# A minibinder interface on a Blastopirellula carboxypeptidase regulatory-like domain

The site on this carboxypeptidase regulatory-like domain-containing protein from Blastopirellula posed a problem of mixed chemistry. Its strands and loops placed aromatic and aliphatic side chains among both acids and bases, so a helical binder had to cover nonpolar surface while accommodating the charges beside it.

Target sequence: MKTFLLTAAVLLTAVGCGSGDPNQIPVRGSVSYQGQPIDDGFVRFVPSPGVNAPVRVAQIIDGSYELEGRFALSPGAYKIEIEGFEGEDMPLSEPGQVVEQRRQILPAQYNAKSKIDPLTVSQGDSPRELDFELN

Starting minibinder, 77 residues: SGEARAIFERLKKSLDLLERLKEAGVPPEEYAGLEALVERDNAILLERYSDFIRSAEVRKEAREVYRKVRRLLNQPQ

Co-folded model of the target and the binder:
């Protein structure tokens, strides 16, 4: 007679709180422009005046960005700047130029003159999901 | 710029070494300084030399390097 013991393995993944450094607040999300994912760009988190924190920059790869671990945000308020690029690598526009860059496609209101709502993170905050649907 | 190129080349060498040390099972405390250098160089390139890393000359390689930085520094050991 075989007795089948059903062991209920209660998997207690007790990592629901922010394990690790409470001064490291991860941020991740998606970036789209006019309904299209941005697959090449940057998301820049610039500390507001008086905030003692480094600037953090994430590359946008395949429509998403991530700052985590040692690249996570320190507590503080941040201005957000986003750049997106499209197009083929082009021949130099002037002879003697060695730098070619894909074209910036985002209006200045998302980067140089950012009007994106600023982000504030506090010590011990949970990881932040922050998606940017730009128009 | 010459500075951006020098930092980028150092970052690539640091990542190659860091990967080999991790694969060899070196204790993390013995390469913590190398991780700090990788973190610093990556930050400098993204913050001060974004035009360099997005240039046609290096852009494809720079994206691969960025993925490697994230992989090696954000994985627990």
């Amino acid at each position: 007679m075989k007795t089948f013991l059903l062991t209920a393995a209660v998997l207690l993944t007790a990592v629901g709180c922010g394990s690790g450094d409470p001064n490291q607040i991860p941020v991740r999300g998606s970036v789209s422009y006019q309904g299209q994912p941005i697959d090449d760009g940057f998301v820049r988190f610039v500390p507001s005046p008086g905030v003692n924190a480094p600037v953090r920059v994430a590359q946008i790869i395949d429509g998403s960005y991530e700052l985590e671990g040692r690249f996570a945000l320190s507590p503080g308020a941040y201005k957000i700047e986003i750049e997106g690029f499209e197009g083929e690598d082009m021949p130099l526009s002037e002879p003697g130029q060695v730098v070619e860059q894909r074209r910036q496609i985002l209006p200045a209101q998302y980067n140089a003159k950012s009007k994106i709502d600023p982000l504030t993170v506090s010590q011990g905050d949970s990881p932040r999901e922050l998606d940017f649907e730009l128009n | 710029s010459g500075e951006a190129r020098a930092i980028f080349e150092r970052l690539k060498k640091s990542l190659d070494l860091l990967e080999r040390l991790k694969e060899a099972g070196v204790p993390p405390e013995e390469y913590a300084g190398l991780e700090a250098l990788v973190e610093r160089d990556n930050a400098i390139l993204l913050e001060r030399y974004s035009d360099f890393i997005r240039s046609a000359e290096v852009r494809k390689e720079a994206r691969e390097v960025y993925r490697k930085v994230r992989r090696l520094l954000n994985q627990p050991q």

All structures and effects on binding described here were computed predictions, not measurements. Each candidate made one or more swaps in the working design, the best binder up to that point, and was compared with it.

## Helix 2 and its flanks

The first candidate, R54Y+S55N+L73Y, was predicted to bind far worse than the starting design. Originally, binder R54 lay against target F85 and hydrogen-bonded to the backbone of target R102. Binder S55 grazed target V99 and Q101, while binder L73, on helix 3, covered target R70 and F71. The variant could not be placed reliably, and no individual swap could be blamed.

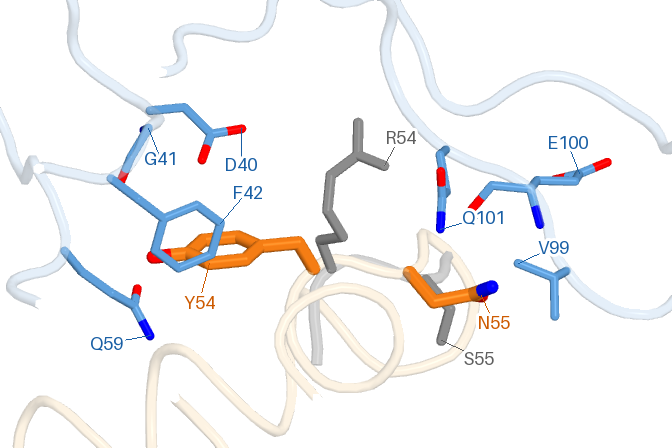
R54Y+S55N laid onto the earlier pose near target F42, V99 and Q101, with old side chains gray, new ones orange and target residues blue. Each close-up shows one of several predicted models, with close polar atoms joined by dashes; the text counts only contacts that most of the models share.

The binder bearing L46E was expected to hold the target less well than the working design. This helix 2 leucine had rested on target F42, V57 and Q59, whereas glutamate touched only V57. Nearby contacts shifted too, with binder I53 leaving target F42. A carboxylate probably suited this largely nonpolar patch poorly.

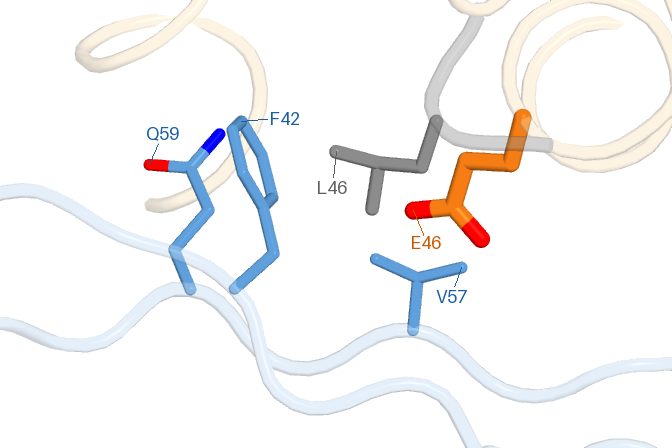
L46E beside target F42, V57 and Q59.

Against this target, the E39R variant was modelled as a far worse binder. The glutamate on helix 2 had formed salt bridges with target R56 and R70, and the variant had no dependable bound arrangement. Reversing the charge presumably turned attraction into repulsion.

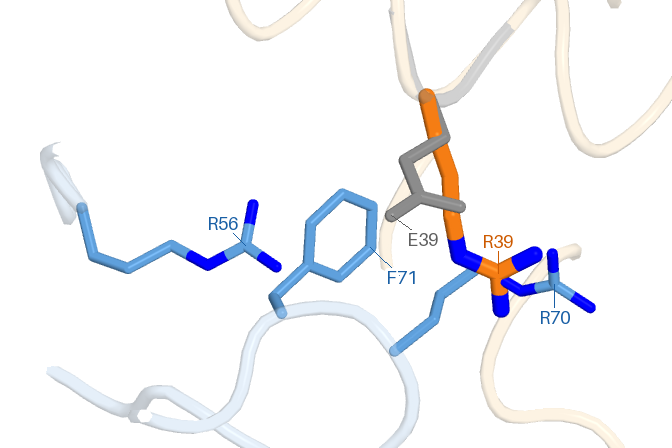
E39R laid onto the earlier pose near target R56, R70 and F71.

## Helix 3 and the turn leading into it

The R70H variant's predicted engagement with the target strengthened. Binder R70, on helix 3, had paired with target E66; histidine gave up that salt bridge and settled against target F71. An exposed ion pair can be worth little in water, and a compact polar ring may have fitted this spot better. R70H entered the working design.

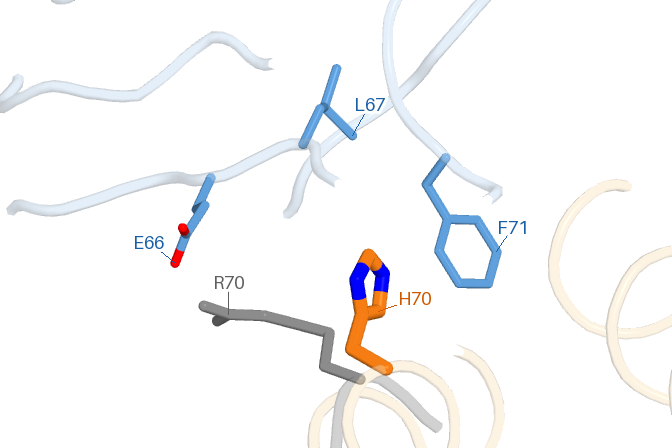
R70H in the binder beside target E66, L67 and F71.

F52H+R54F+S55E rendered the binder far less potent in the prediction. At the end of helix 2, binder R54 had lain along target F42, F85 and Q101, hydrogen-bonding to Q101 and the R102 backbone. Phenylalanine merely brushed target E100. Binder F52 and S55 had both skimmed target Q101; now H52 leaned on target R102, and E55 had no lasting partner. Binder R59 also switched its salt bridge from target D89 to E100. Losing the reach and hydrogen bonds of R54 was a plausible cause, though that swap was not isolated.

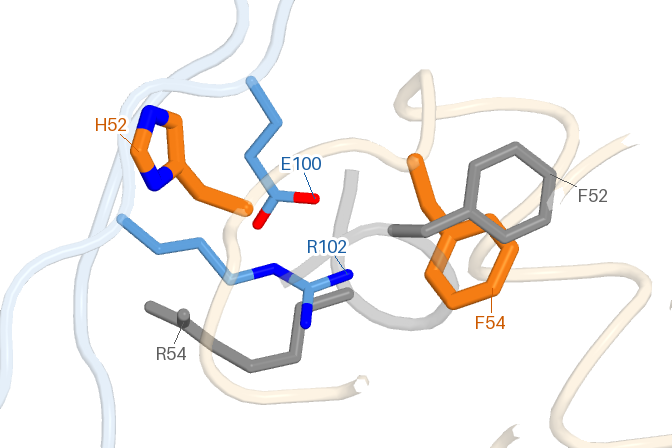
F52H+R54F near target E100 and R102, with the old binder laid onto the new pose.

Where Y66H was made, computed affinity fell sharply. The helix 3 tyrosine had spanned target A58, Q59 and I61 and hydrogen-bonded to the Q59 backbone. Histidine kept only the packing against Q59, probably because it was too short to cover the strand and make the same bond.

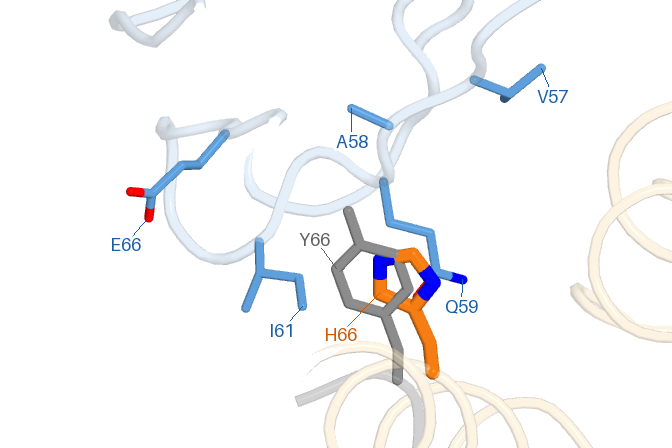
Y66H beside target A58, Q59 and I61.

Compared with the working design, Y66S was predicted to bind worse. Serine hydrogen-bonded to target Q59, and binder R63 gained a bond to the target I60 backbone, but the ring's packing was gone. Those polar contacts may have made the loss milder than with histidine without replacing what tyrosine supplied.

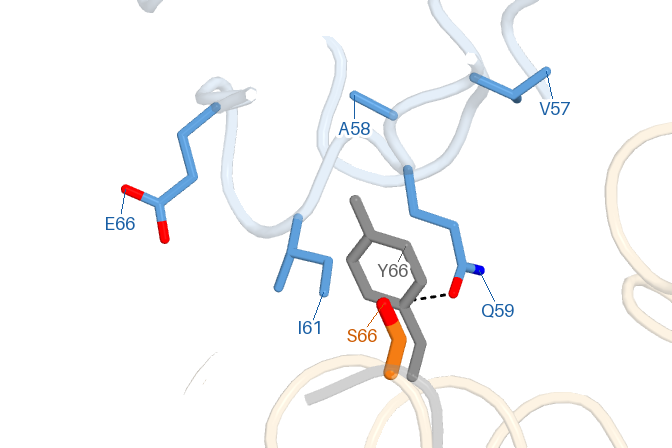
Y66S beside target A58, Q59 and I61.

The binder bearing E35W+S55T+R63W was expected to stick far less well. Binder E35, on helix 2, had paired with target R70, and binder S55 had grazed target Q101. On helix 3, R63 had formed salt bridges with target D40 and D62, bonded to the D39 backbone and rested on I61. No credible placement emerged for the variant. Replacing complementary charges with bulky neutral rings was a likely cause, although the swaps could not be separated.

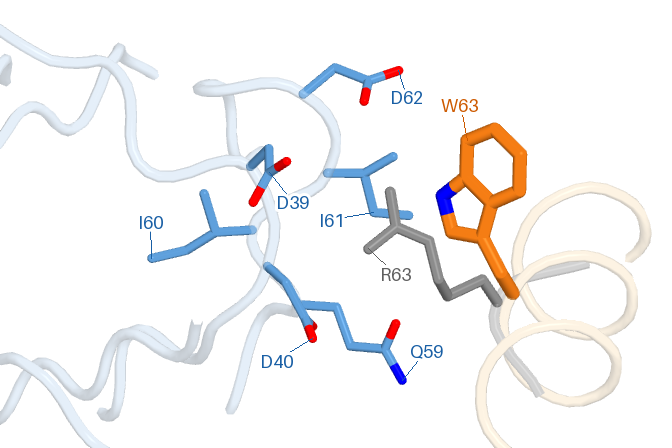
R63W laid onto the earlier pose near target D39, D40, I61 and D62.

The H70F variant was a far worse binder by prediction. Phenylalanine kept histidine's contact with target F71 and added target L67, while the distant bond from the binder D51 backbone to target Q101 disappeared. The local contacts did not explain so large a drop, but more nonpolar packing was evidently not enough here.

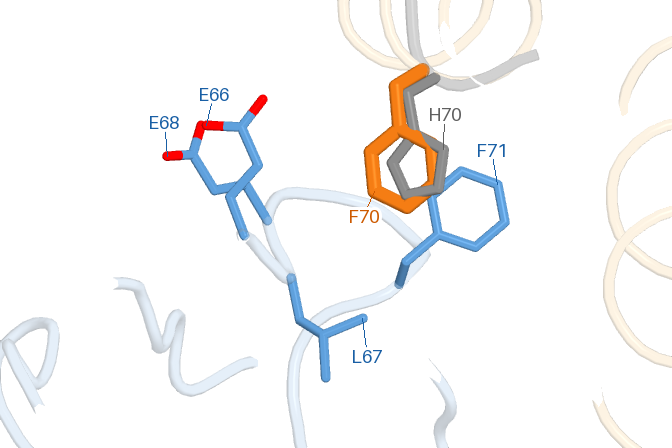
H70F beside target L67 and F71.

The L72I variant's modelled engagement intensified. Neither leucine nor isoleucine at this helix 3 position touched the target consistently, so contacts offered no explanation; an effect on the binder's own packing was possible. L72I joined R70H in the working design.

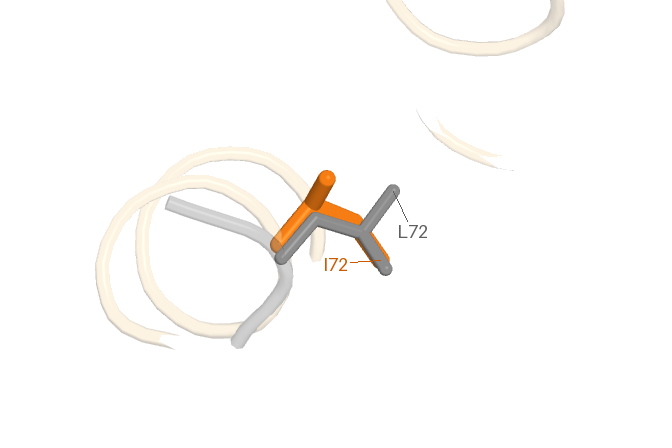
L72I, with no target residue close enough to be drawn.

## Around the connecting loop

A56P left the binder about equally potent in the prediction. The loop alanine had touched target D89 and V99 and shared a backbone hydrogen bond with target E100. Proline, which has no amide hydrogen, lacked that bond but nestled against target V99, E100 and Q101. Gains and losses may have cancelled, and alanine stayed.

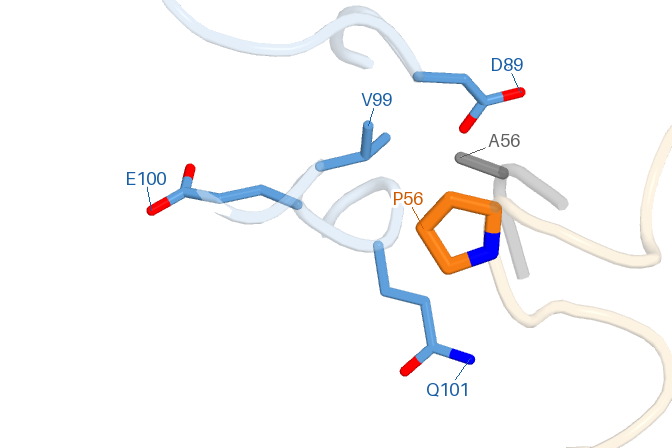
A56P among target D89, V99, E100 and Q101.

Where D51E was made, predicted affinity was roughly preserved. Binder D51, late in helix 2, had bonded through its backbone to target Q101, while glutamate made no persistent contact. That bond therefore seemed dispensable. The working design kept aspartate.

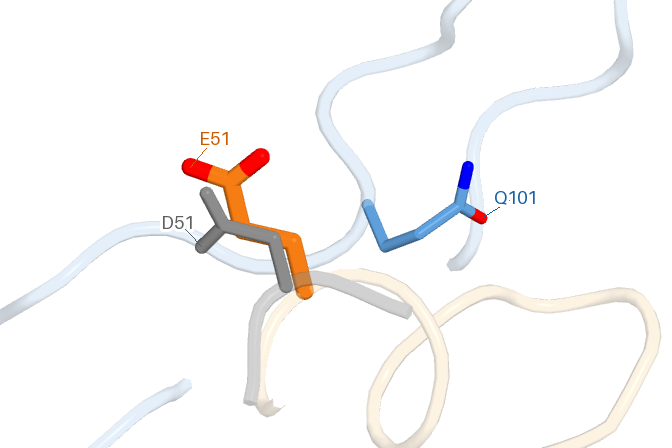
D51E near target Q101.

## The C-terminal part of helix 3

Set against the working design, N74Q was computed to bind far worse. Binder N74 had hydrogen-bonded to the backbones of target E68 and R70 and fitted against E68 and G69. Glutamine held only E68. Farther away, binder R54 lost its grip on target Q101 and R102, although binder E39 gained contact with target F71. The extra methylene may have spoiled a close fit to the target loop and shifted the binder.

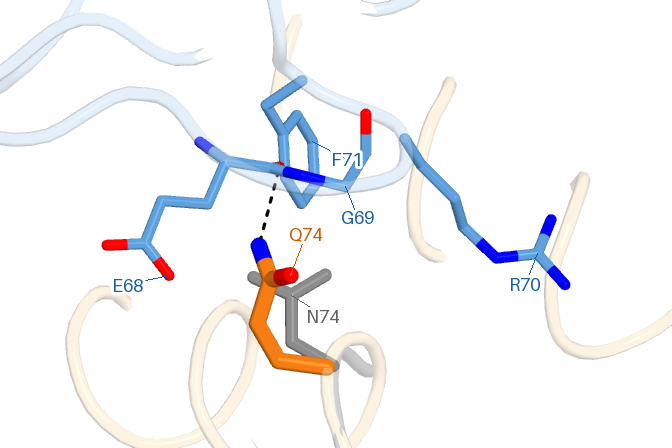
N74Q beside target E68, G69, R70 and F71.

The binder bearing V69W was predicted to adhere far more weakly. Valine had sat against target F71, and with tryptophan no trustworthy complex emerged. The large indole probably had too little room.

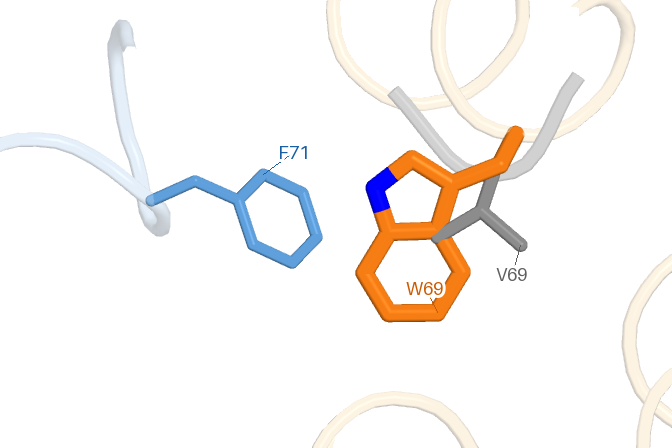
V69W laid onto the earlier pose beside target F71.

## Both helices along the target strand

As a partner for the target, the A36E+E47Q+K60E variant was predicted to be better. On helix 2, binder Q47 kept glutamate's packing against target V55 and added a hydrogen bond to its backbone. Binder E36, like alanine, only skimmed target R70, and position 60 on helix 3 made no steady contact before or after. Binder D51 also came near the similarly charged target E94. Glutamine's ability to donate a hydrogen bond offered one explanation, but the altered surface charge could also have contributed. All three swaps were carried forward.

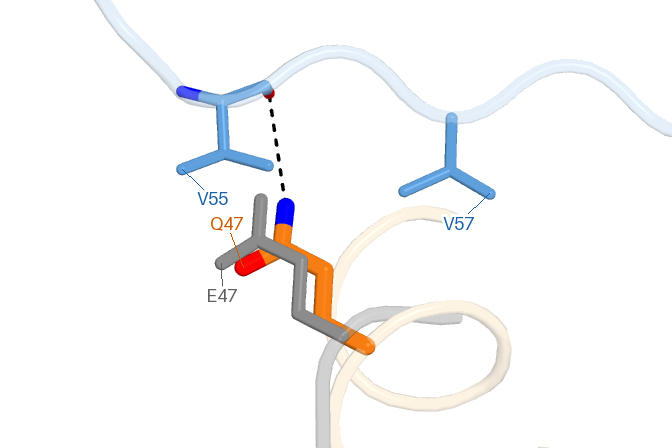
E47Q beside target V55 and V57.

The Y66L variant's expected engagement faded. Leucine touched target Q59 but lost tyrosine's backbone bond and its contacts with target A58 and I61. Binder L46 also slipped off target Q59, and new contacts from binder H70 and N74 to target E68 and G69 did not make up the difference. Hydrophobicity alone seemed insufficient, and tyrosine stayed.

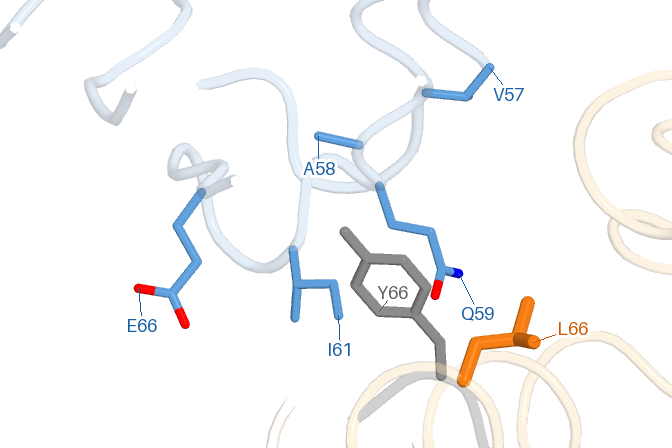
Y66L beside target A58, Q59 and I61.

## The whole interface

The best design carried A36E+E47Q+K60E+R70H+L72I. It was predicted to bind far better than the starting design, with a confidently modelled interface.

Final sequence: SGEARAIFERLKKSLDLLERLKEAGVPPEEYAGLEELVERDNAILLQRYSDFIRSAEVREEAREVYRKVHRILNQPQ

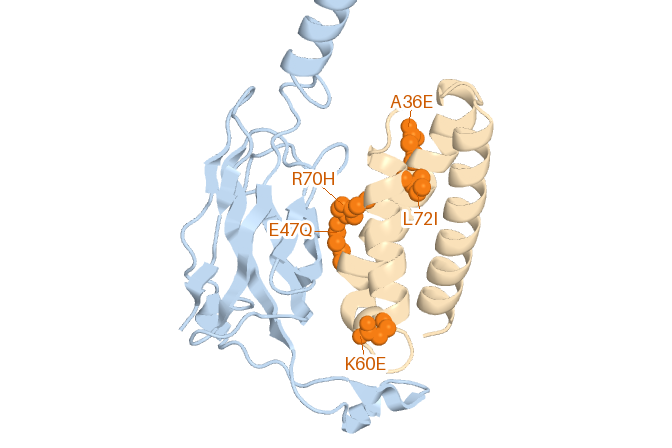
The final complex, with the target pale blue, the binder pale orange and side chains that differ from the start as orange spheres.

The predictions favored a nonpolar centre bordered by matched charges. At the centre, binder L46 covered target F42 and V57, while Y66 combined broad ring packing with a backbone hydrogen bond that histidine, serine and leucine did not reproduce. At the borders, acidic binder E35 and E39 faced the target's arginines, binder R63 faced target D39 and D40, and binder R54 reached target F85, Q101 and R102. Of these border residues, only E39 was tested alone.

Near target F71, the predictions preferred compact binder side chains: valine at 69, histidine at 70 and asparagine at 74. They also favored isoleucine at 72, away from the target, and glutamine at 47 in company with glutamates at 36 and 60. They argued against an acid at 46, a base at 39, large nonpolar rings at 69 or 70, and a longer amide at 74.